# Notebook: a two-helix minibinder on L-rhamnose mutarotase

The surface covered here belongs to a bacterial L-rhamnose mutarotase. It is a mixed patch: a helix offers small nonpolar side chains with charged ones among them, and nearby strand and loop residues add more charge. The binder is a 66-residue minibinder that lays two helices across it. The structures and the effects on binding described below were all computed; none was measured in an experiment, so whether any of these designs really binds is unknown.

Target sequence: MARLYYALDLKDDAEAIAEYERWHRPENVWPEIVASIRASGIEQMEIFRTGNRLVMAVQVPDDYDVSATRGSDAKTQAWEQLMDRYQQRLPWSEAGQKWVPMRRIFSLTEALDAKSLSC

Starting binder sequence: SRLSEEEIRRTLRAYAAAIFMTEDRLEREGSDSARRALDLAKADYSRFAKEYPEAAEEFERWLEEQ

Folding the sequences together gives this model.
């Protein structure tokens, strides 16, 4: 099981932030979006906010292909278009990239394993 | 609060579609992850159908008729 993390901003506007959070309440998110996430092989997805910064945490199987292009049906396109009203791209995002993948820079397990190596 | 009848049918359709897509993927790939995705999609549908059993029964009859 692997965990992936992505960053994105919201526009730094209280109304935009509030509306974005409202759309992600369980009763408001579109069922087609929830179903599409599951069908892609994602096992868990959570979004966290501090100020206007978002972090999306995704749990996927170890054989999950992060490079695969997901289908973009009409409902998914409409949802992404709605989300564009509230979101703000990160300055270092690449063309066509909304959620920016985050690199792990520290792992306690790796640090502990390195210290336990024989010497 | 309760979902409208339209929203319930919309959700049943969406969750069933995920089952069909993951079944198709499992048939093509035969992988453990494809099996797990299908099991999770089935659990999602089952959990929702349990909250709205009459609507789910009606939807399932409709599916059998094509």
């Amino acid at each position: 099981m692997a965990r992936l993390y992505y960053a994105l901003d919201l526009k730094d506007d209280a109304e935009a932030i509030a509306e974005y959070e409202r759309w992600h309440r369980p009763e408001n998110v579109w069922p087609e979006i929830v179903a599409s996430i599951r069908a892609s092989g994602i096992e868990q997805m959570e979004i966290f906010r501090t100020g206007n910064r978002l972090v999306m945490a995704v749990q996927v199987p170890d054989d999950y292909d992060v490079s695969a292009t997901r289908g973009s049906d009409a409902k998914t396109q409409a949802w992404e278009q709605l989300m564009d009203r509230y979101q703000q791209r990160l300055p270092w995002s690449e063309a066509g990239q909304k959620w920016v993948p985050m690199r792990r820079i520290f792992s306690l397990t790796e640090a502990l394993d390195a210290k336990s190596l024989s010497c | 609060s309760r979902l409208s009848e339209e929203e319930i049918r919309r959700t049943l359709r969406a969750y069933a579609a995920a089952i069909f897509m993951t079944e198709d993927r499992l048939e093509r790939e035969g992988s453990d992850s494809a099996r797990r995705a299908l099991d999770l999609a089935k659990a999602d549908y089952s959990r929702f159908a349990k909250e709205y059993p009459e609507a789910a029964e009606e939807f399932e009859r409709w599916l059998e008729e094509q």

In the starting model, helix 1 of the binder ran along the target's P31, E32, V34, A35 and A39, using R10, T11, A14, Y15, A18, M21 and T22. Helix 2 covered the more polar side: S33 met P61 and D63, R36 paired with E43, L40 lay against R38 and E43, and D44 paired with R38. This design was the first incumbent, and each mutant below was compared with the incumbent of its moment.

## Helix 1 along P31, A35 and A39

The first mutant carried R10F, A14V, S33D and D44E. The R10F/A14V/S33D/D44E substitution was predicted to reduce affinity for the target sharply, so the incumbent stayed. In it, R10 packed against P31 and E32 and formed a salt bridge with E32, though near the like-charged K75; A14 sat on P31 and E32, S33 hydrogen-bonded to D63, and D44 paired with R38. The model gave the mutant no dependable placement, so its new contacts can't be read. One likely contributor is S33D, which puts a negative charge beside D63.

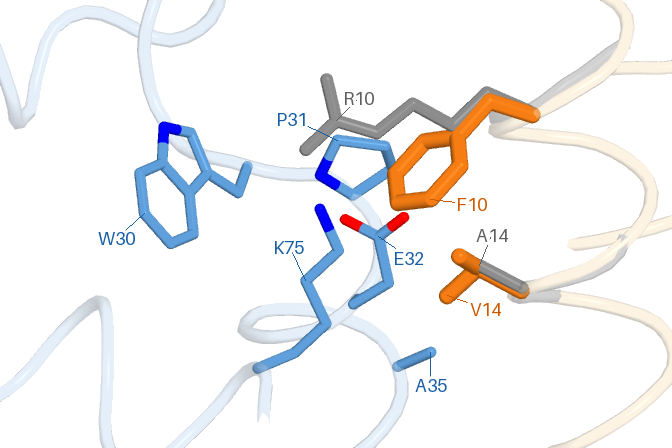
Close-up of R10F and A14V, laid onto the earlier design's pose, near target residues W30, P31, E32, A35 and K75; old side chains are gray, new ones orange and target residues blue. Here and below, any dashes link polar atoms that lie close in one sampled model; some don't hold up in repeat predictions, and the text doesn't count them.

The next mutant combined Y15F, A18L and D44N. After Y15F/A18L/D44N, the binder was predicted to hold on to the target far more loosely than the incumbent did, and nothing was carried forward. Y15 had packed on V34, A18 on A35, and D44 had bridged to R38; the mutant's own placement was too uncertain to show replacements. D44N removes the charge that answered R38, while A18L adds bulk where a small residue had fitted. Either could matter, and the trial doesn't separate them.

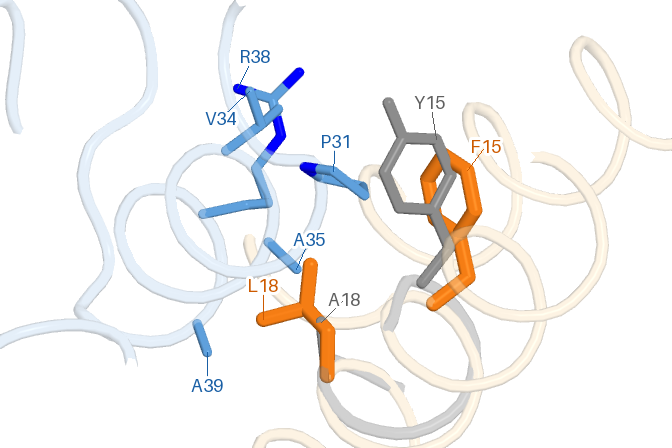
Close-up of Y15F and A18L, laid onto the earlier design's pose, with target residues P31, V34, A35, R38 and A39.

A18E and R25E came next. Applied to the incumbent, A18E/R25E was predicted to disfavor binding strongly, and the incumbent held. A18 had rested on the target's A35, while R25, further along helix 1, had made only slight contact with S40 and G41. No trustworthy pose emerged for the mutant. A plausible reason is that A18E brings a larger, charged side chain to a small nonpolar contact.

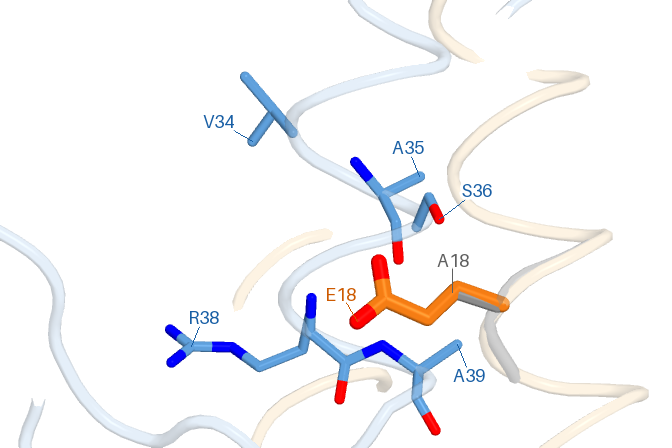
Close-up of A18E, laid onto the earlier design's pose, with target residues V34, A35, S36, R38 and A39.

Another mutant paired E7R in helix 1 with D44N in helix 2. Affinity annotation (E7R/D44N): a large predicted decline from the incumbent, which therefore remained. E7 had no lasting contact with the target, whereas D44 had its salt bridge with R38. The mutant's pose was unreliable, but asparagine carries no charge to pair with R38, which may account for part of the loss. The charge reversal at position 7 can't be excluded as a cause.

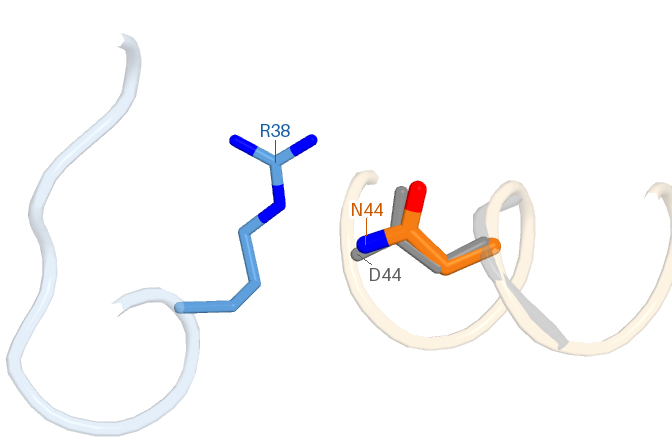
Close-up of D44N, laid onto the earlier design's pose, beside the target's R38.

The following mutant held A18E, S31P, L40P and D44Y. The A18E/S31P/L40P/D44Y change was predicted to hurt binding badly, leaving the incumbent in place. A18 had met A35, S31 in the loop between the helices had only brushed D63, L40 had packed on R38 and E43, and D44 had paired with R38. None of the new contacts could be modelled with confidence. L40P is a likely source of trouble, since proline fits poorly inside a helix, but four mutations arrived together.

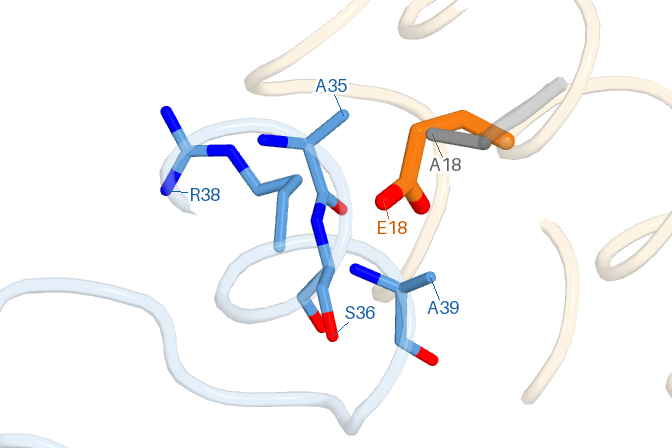
Close-up of A18E, laid onto the earlier design's pose, with target residues A35, S36, R38 and A39.

## Around A39 and the P61–D63 loop

M21E and S33A were tried together. The M21E/S33A substitution was predicted to be neutral with respect to affinity for the target, and the incumbent was kept. E21 lost M21's packing on A39, and A33 kept only a glancing contact with D63 in place of S33's hydrogen bond and its packing on P61. Elsewhere, the binder's R36 traded its contacts with E43 for a salt bridge with D63, and D44 now packed on R38. The new contacts may have offset those lost.

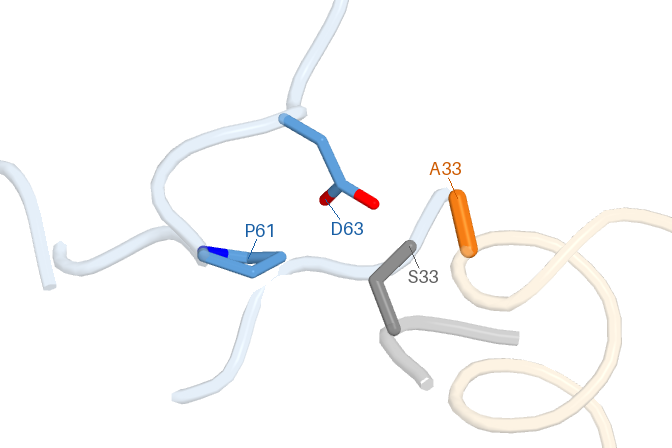
Close-up of S33A beside the target's P61 and D63.

The next mutant brought R10G, A14G, Y15H and S33I. After R10G/A14G/Y15H/S33I, the binder was predicted to hold on to the target much more loosely than the incumbent did, so the mutations were dropped. They replaced R10's salt bridge with E32, A14's packing on P31 and E32, Y15's packing on V34, and S33's hydrogen bond to D63. The modelled pose was not firm enough to show what followed. R10G alone removes the charge facing E32, a probable part of the cost.

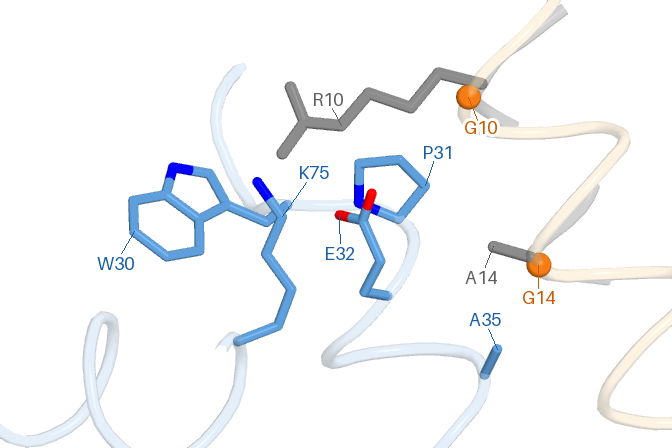
Close-up of R10G and A14G, laid onto the earlier design's pose, with target residues W30, P31, E32, A35 and K75.

A14N, S33N and A41W followed. Applied to the incumbent, A14N/S33N/A41W was predicted to disfavor binding by a wide margin, and the incumbent survived. A14 had packed on P31 and E32, S33 had bonded to D63, and A41 on helix 2 had only grazed R38. Where the new side chains would settle remained unclear. Tryptophan is far larger than alanine, so crowding at position 41 is one possible explanation.

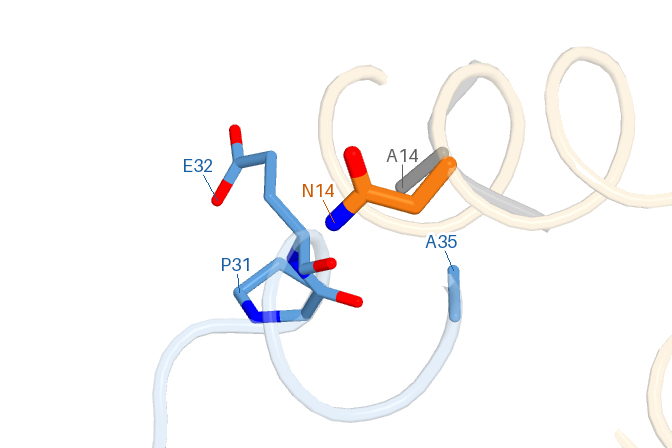
Close-up of A14N, laid onto the earlier design's pose, with target residues P31, E32 and A35.

Two helix 1 mutations came next, E7Q and R25T. Affinity annotation (E7Q/R25T): a plain predicted improvement over the incumbent. Both mutations were carried forward in a new incumbent. Yet position 7 had no lasting target contact before or after, and T25 gave up even the slight touch R25 had made on S40 and G41. The contacts don't explain the gain, and the pair can't be split.

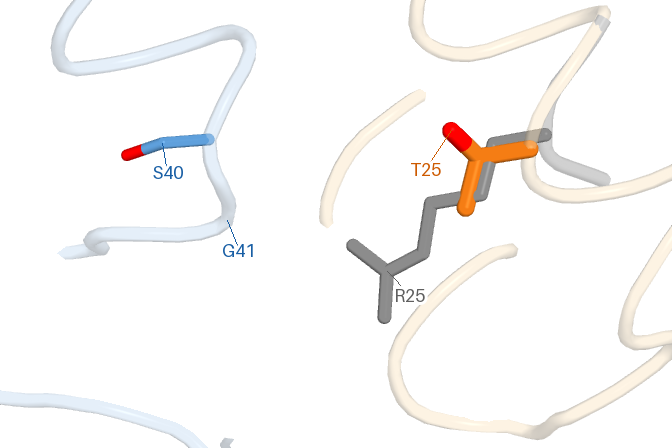
Close-up of R25T near the target's S40 and G41.

## Helix 2 over R38, G41 and E43

On helix 2, A37P was joined with L40Y. The A37P/L40Y change was predicted to hurt binding severely, and the incumbent stayed as it was. A37 had lightly touched G41, and L40 had packed on R38 and E43. The mutant had no settled pose from which to read Y40's contacts. Proline within helix 2 probably disturbed the helix that presents this face, though the trial alone doesn't clear L40Y.

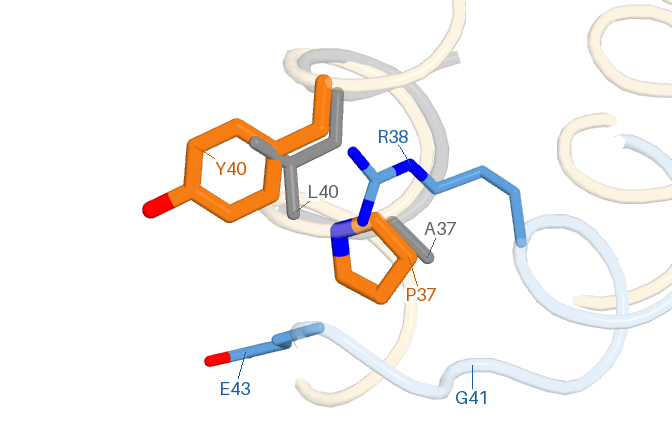
Close-up of A37P and L40Y, laid onto the earlier design's pose, with target residues R38, G41 and E43.

The next mutant altered an arginine on each helix, R10P and R36K. The R10P/R36K substitution was predicted to reduce affinity for the target greatly, and neither mutation was kept. R10 had paired with E32 and packed on P31; R36 had formed a salt bridge with E43. The mutant's placement was not dependable. Lysine keeps the positive charge at position 36, so the loss of R10's charge, along with proline's poor fit in a helix, seems the likelier problem.

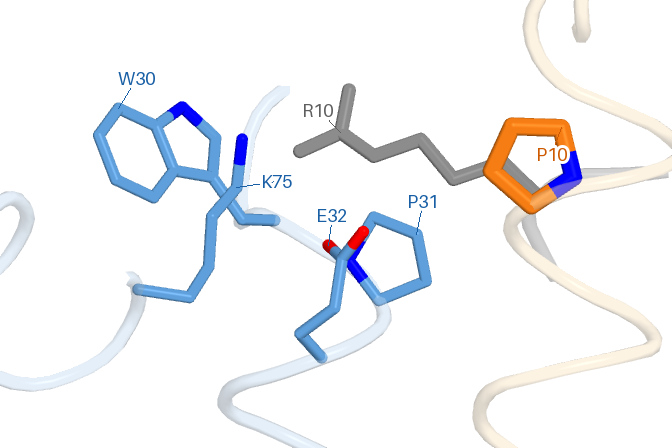
Close-up of R10P with target residues W30, P31, E32 and K75.

F20K, T25R and L40Y were then combined. After F20K/T25R/L40Y, the binder was predicted to hold on to the target plainly more tightly than the incumbent did, and all three were carried forward. K20 made no steady target contact, as with F20, and the restored R25 merely touched A39. Y40 did much more: where L40 had packed on R38 and E43, it also reached G41 and I42 and hydrogen-bonded to E43. R36 gained P61 and a salt bridge with D63, and Y15 gained A35, while A18, M21 and S33 lost packing. Tyrosine's aromatic ring and polar hydroxyl suit this mixed patch, a likely but unisolated reason for the gain.

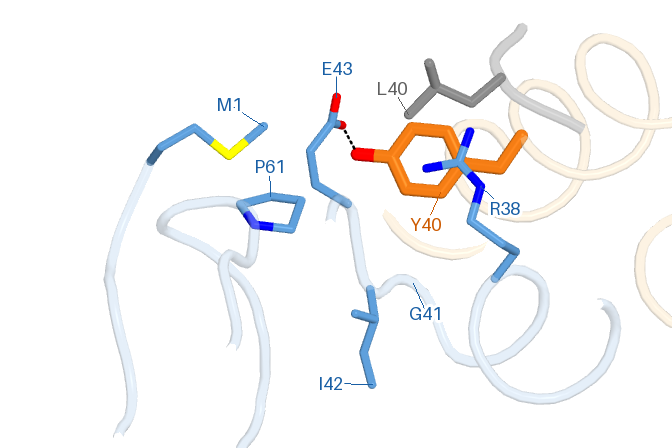
Close-up of L40Y with target residues M1, R38, G41, I42, E43 and P61.

## Both helices around the R38 and E32 charges

The next mutant contained R9D, L26Y and A41L. Applied to the incumbent, R9D/L26Y/A41L was predicted to disfavor binding strongly, so the incumbent was unchanged. None of the three original residues had a steady target contact, and the mutant gave no clear pose. The contacts therefore can't explain the drop; extra bulk at position 41, close to the interface, is only a possibility.

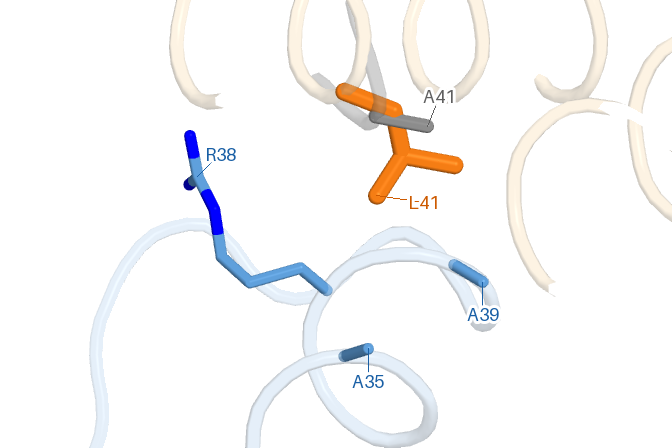
Close-up of A41L, laid onto the earlier design's pose, with target residues A35, R38 and A39.

L3M, R10M, Y40E and D44Y were introduced next. Affinity annotation (L3M/R10M/Y40E/D44Y): a steep predicted decline from the incumbent, which was retained. L3 had packed on E27, R10 had paired with E32 and lain on W30 and P31, Y40 had spanned R38 to E43, and D44 had paired with R38. The new arrangement couldn't be trusted. Y40E would set a negative charge near E43, a likely penalty among several.

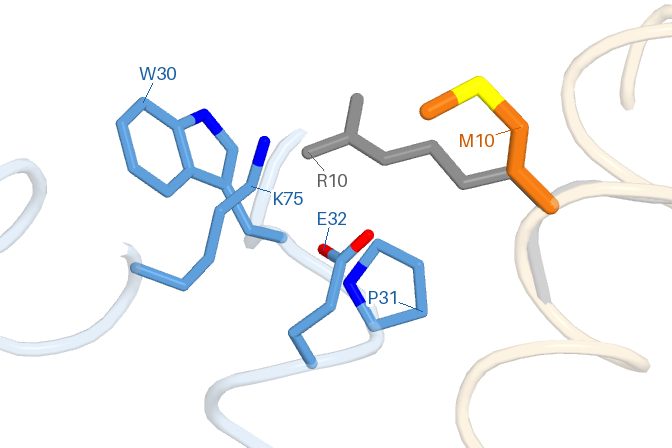
Close-up of R10M, laid onto the earlier design's pose, with target residues W30, P31, E32 and K75.

Another four-part mutant had M21P, D39N, Y40F and A41L. The M21P/D39N/Y40F/A41L change was predicted to hurt binding heavily, and the incumbent stood. M21 had only touched A39, D39 and A41 had no steady contact, and Y40 had packed broadly and hydrogen-bonded to E43. The model reached no firm placement. Phenylalanine keeps the ring but lacks the hydroxyl, so that hydrogen bond would be lost; M21P, a proline within helix 1, may have cost as much or more.

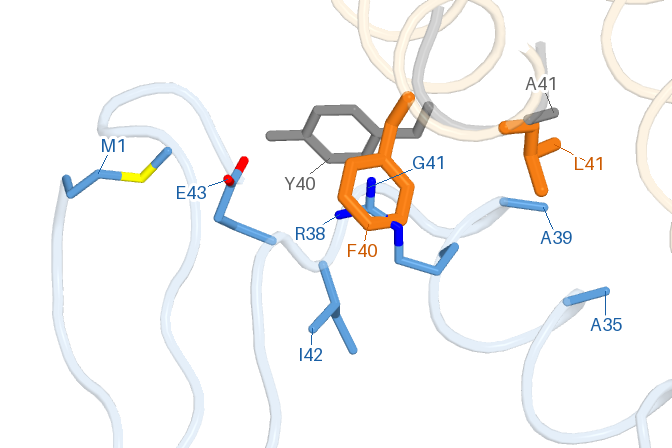
Close-up of Y40F and A41L, laid onto the earlier design's pose, with target residues M1, A35, R38, A39, G41, I42 and E43.

M21G, L26Y, D32P and S33A came as a set. The M21G/L26Y/D32P/S33A substitution was predicted to enhance affinity for the target plainly, and the set entered the incumbent. The direct contacts hardly moved: G21 lost M21's light touch on A39, Y26 gained nothing steady, and P32 and A33 still only skimmed D63. D32P does remove a negative charge beside D63, which may have helped, but the contacts leave most of the gain unexplained.

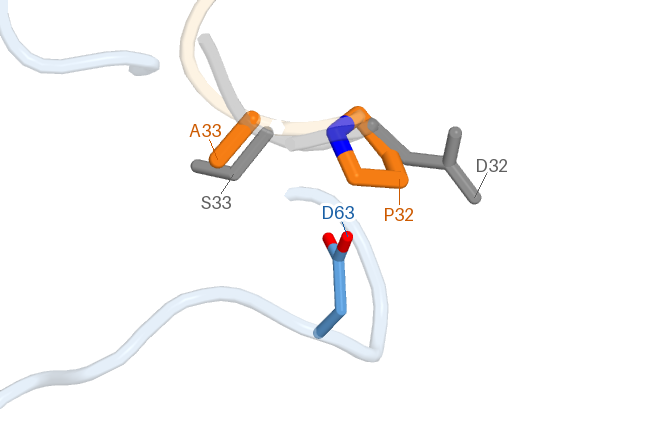
Close-up of D32P and S33A beside the target's D63.

R10D, A14I and R47D were tested next. After R10D/A14I/R47D, the binder was predicted to hold on to the target far more loosely than the incumbent did, and the incumbent was left alone. R10 had bridged to E32, A14 had packed on P31 and E32, and R47 had sat near the like-charged R38. No convincing pose was found. R10D places a negative charge opposite E32, a probable reason for the loss, while A14I adds bulk at a close contact.

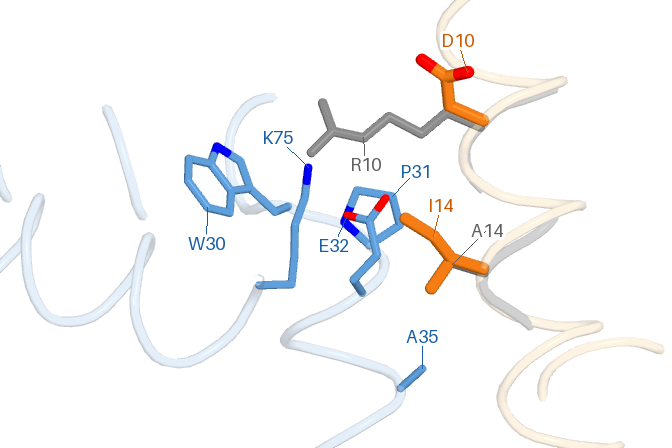
Close-up of R10D and A14I, laid onto the earlier design's pose, with target residues W30, P31, E32, A35 and K75.

The next set was T11I, Y15E, P32S and A37V. Applied to the incumbent, T11I/Y15E/P32S/A37V was predicted to disfavor binding markedly, and none was adopted. T11 had packed on P31, Y15 on A35 and A37 on A39, with P32 just touching D63. The mutant's contacts were left unresolved. Y15E exchanges an aromatic ring for a negative charge against nonpolar A35, a plausible cause that the other three mutations obscure.

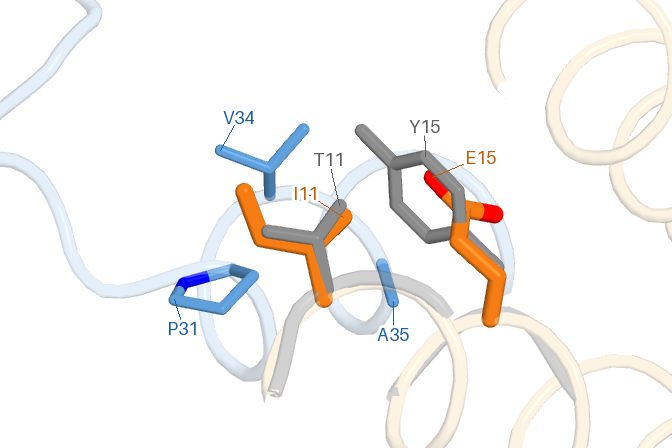
Close-up of T11I and Y15E, laid onto the earlier design's pose, with target residues P31, V34 and A35.

The last mutant carried R10N, A14M and Y40Q. Affinity annotation (R10N/A14M/Y40Q): a large predicted decline from the incumbent, which was kept. Here the model put the binder in a different pose, where N10, M14 and Q40 made no steady target contact. Gone were R10's salt bridge with E32, A14's packing on P31 and E32, and Y40's contacts from R38 to E43. Losing R10's charge and Y40's ring together may have undone the original placement.

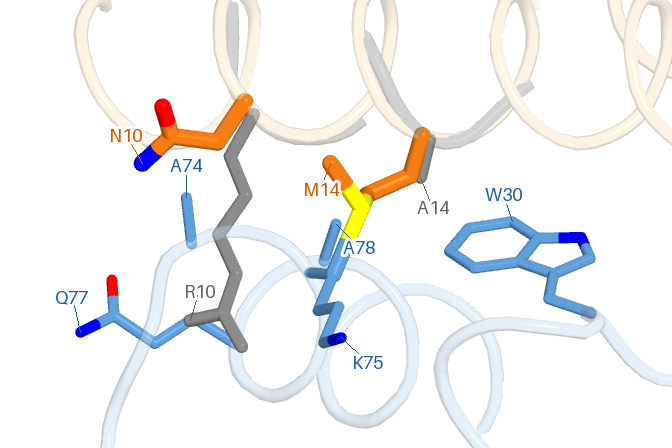
Close-up of R10N and A14M, with the old binder laid onto the new pose, and target residues W30, A74, K75, Q77 and A78.

The overall best was thus the mutant that brought in M21G, L26Y, D32P and S33A, on top of the earlier E7Q, F20K and L40Y; position 25 had returned to arginine. It was predicted to bind far better than the starting design, with a confidently modelled interface.

Final binder sequence: SRLSEEQIRRTLRAYAAAIKGTEDRYEREGSPAARRALDYAKADYSRFAKEYPEAAEEFERWLEEQ

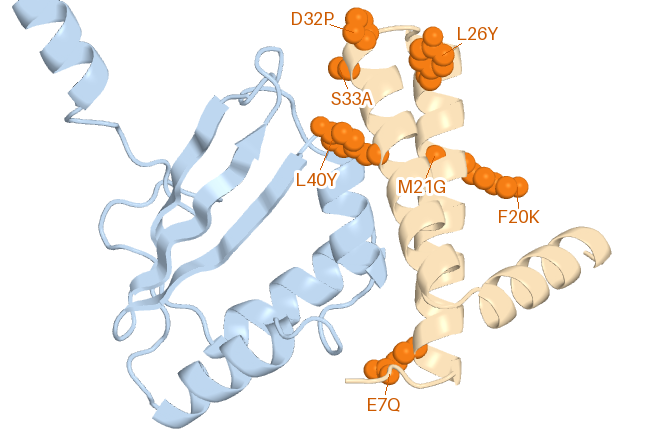
The whole final complex, with the target pale blue, the binder pale orange and the side chains that differ from the start shown as orange spheres.

## What this target wants from a binder

The predictions favor a helix 1 with arginine at position 10, where it pairs with E32 and packs on W30 and P31. Every replacement tried there came with a large predicted loss, though always in company. Small residues are favored at 14 and 18, against P31, E32 and A35; the larger or polar side chains tried there, and glycine at 14, all sat in losing sets. Y15 is best left aromatic with its hydroxyl, with the same doubt.

On helix 2, tyrosine at 40 is the best-supported choice, packing from R38 to E43 and hydrogen-bonding to E43. It lost when paired with A37P, and phenylalanine, glutamate and glutamine all appeared in losing sets. D44 should stay to answer R38, and R36 to reach D63. Small residues look safest at 37 and 41.

Near D63, alanine at 33 was tolerated, while aspartate, asparagine and isoleucine came with losses. Position 21 tolerated glutamate and glycine, so its contact with A39 seems dispensable. The things to avoid are prolines within the helices, negative charge facing E32, E43 or D63, and bulk where small residues meet the target's helix. Proline at 32, near the start of helix 2, is the exception the predictions accepted.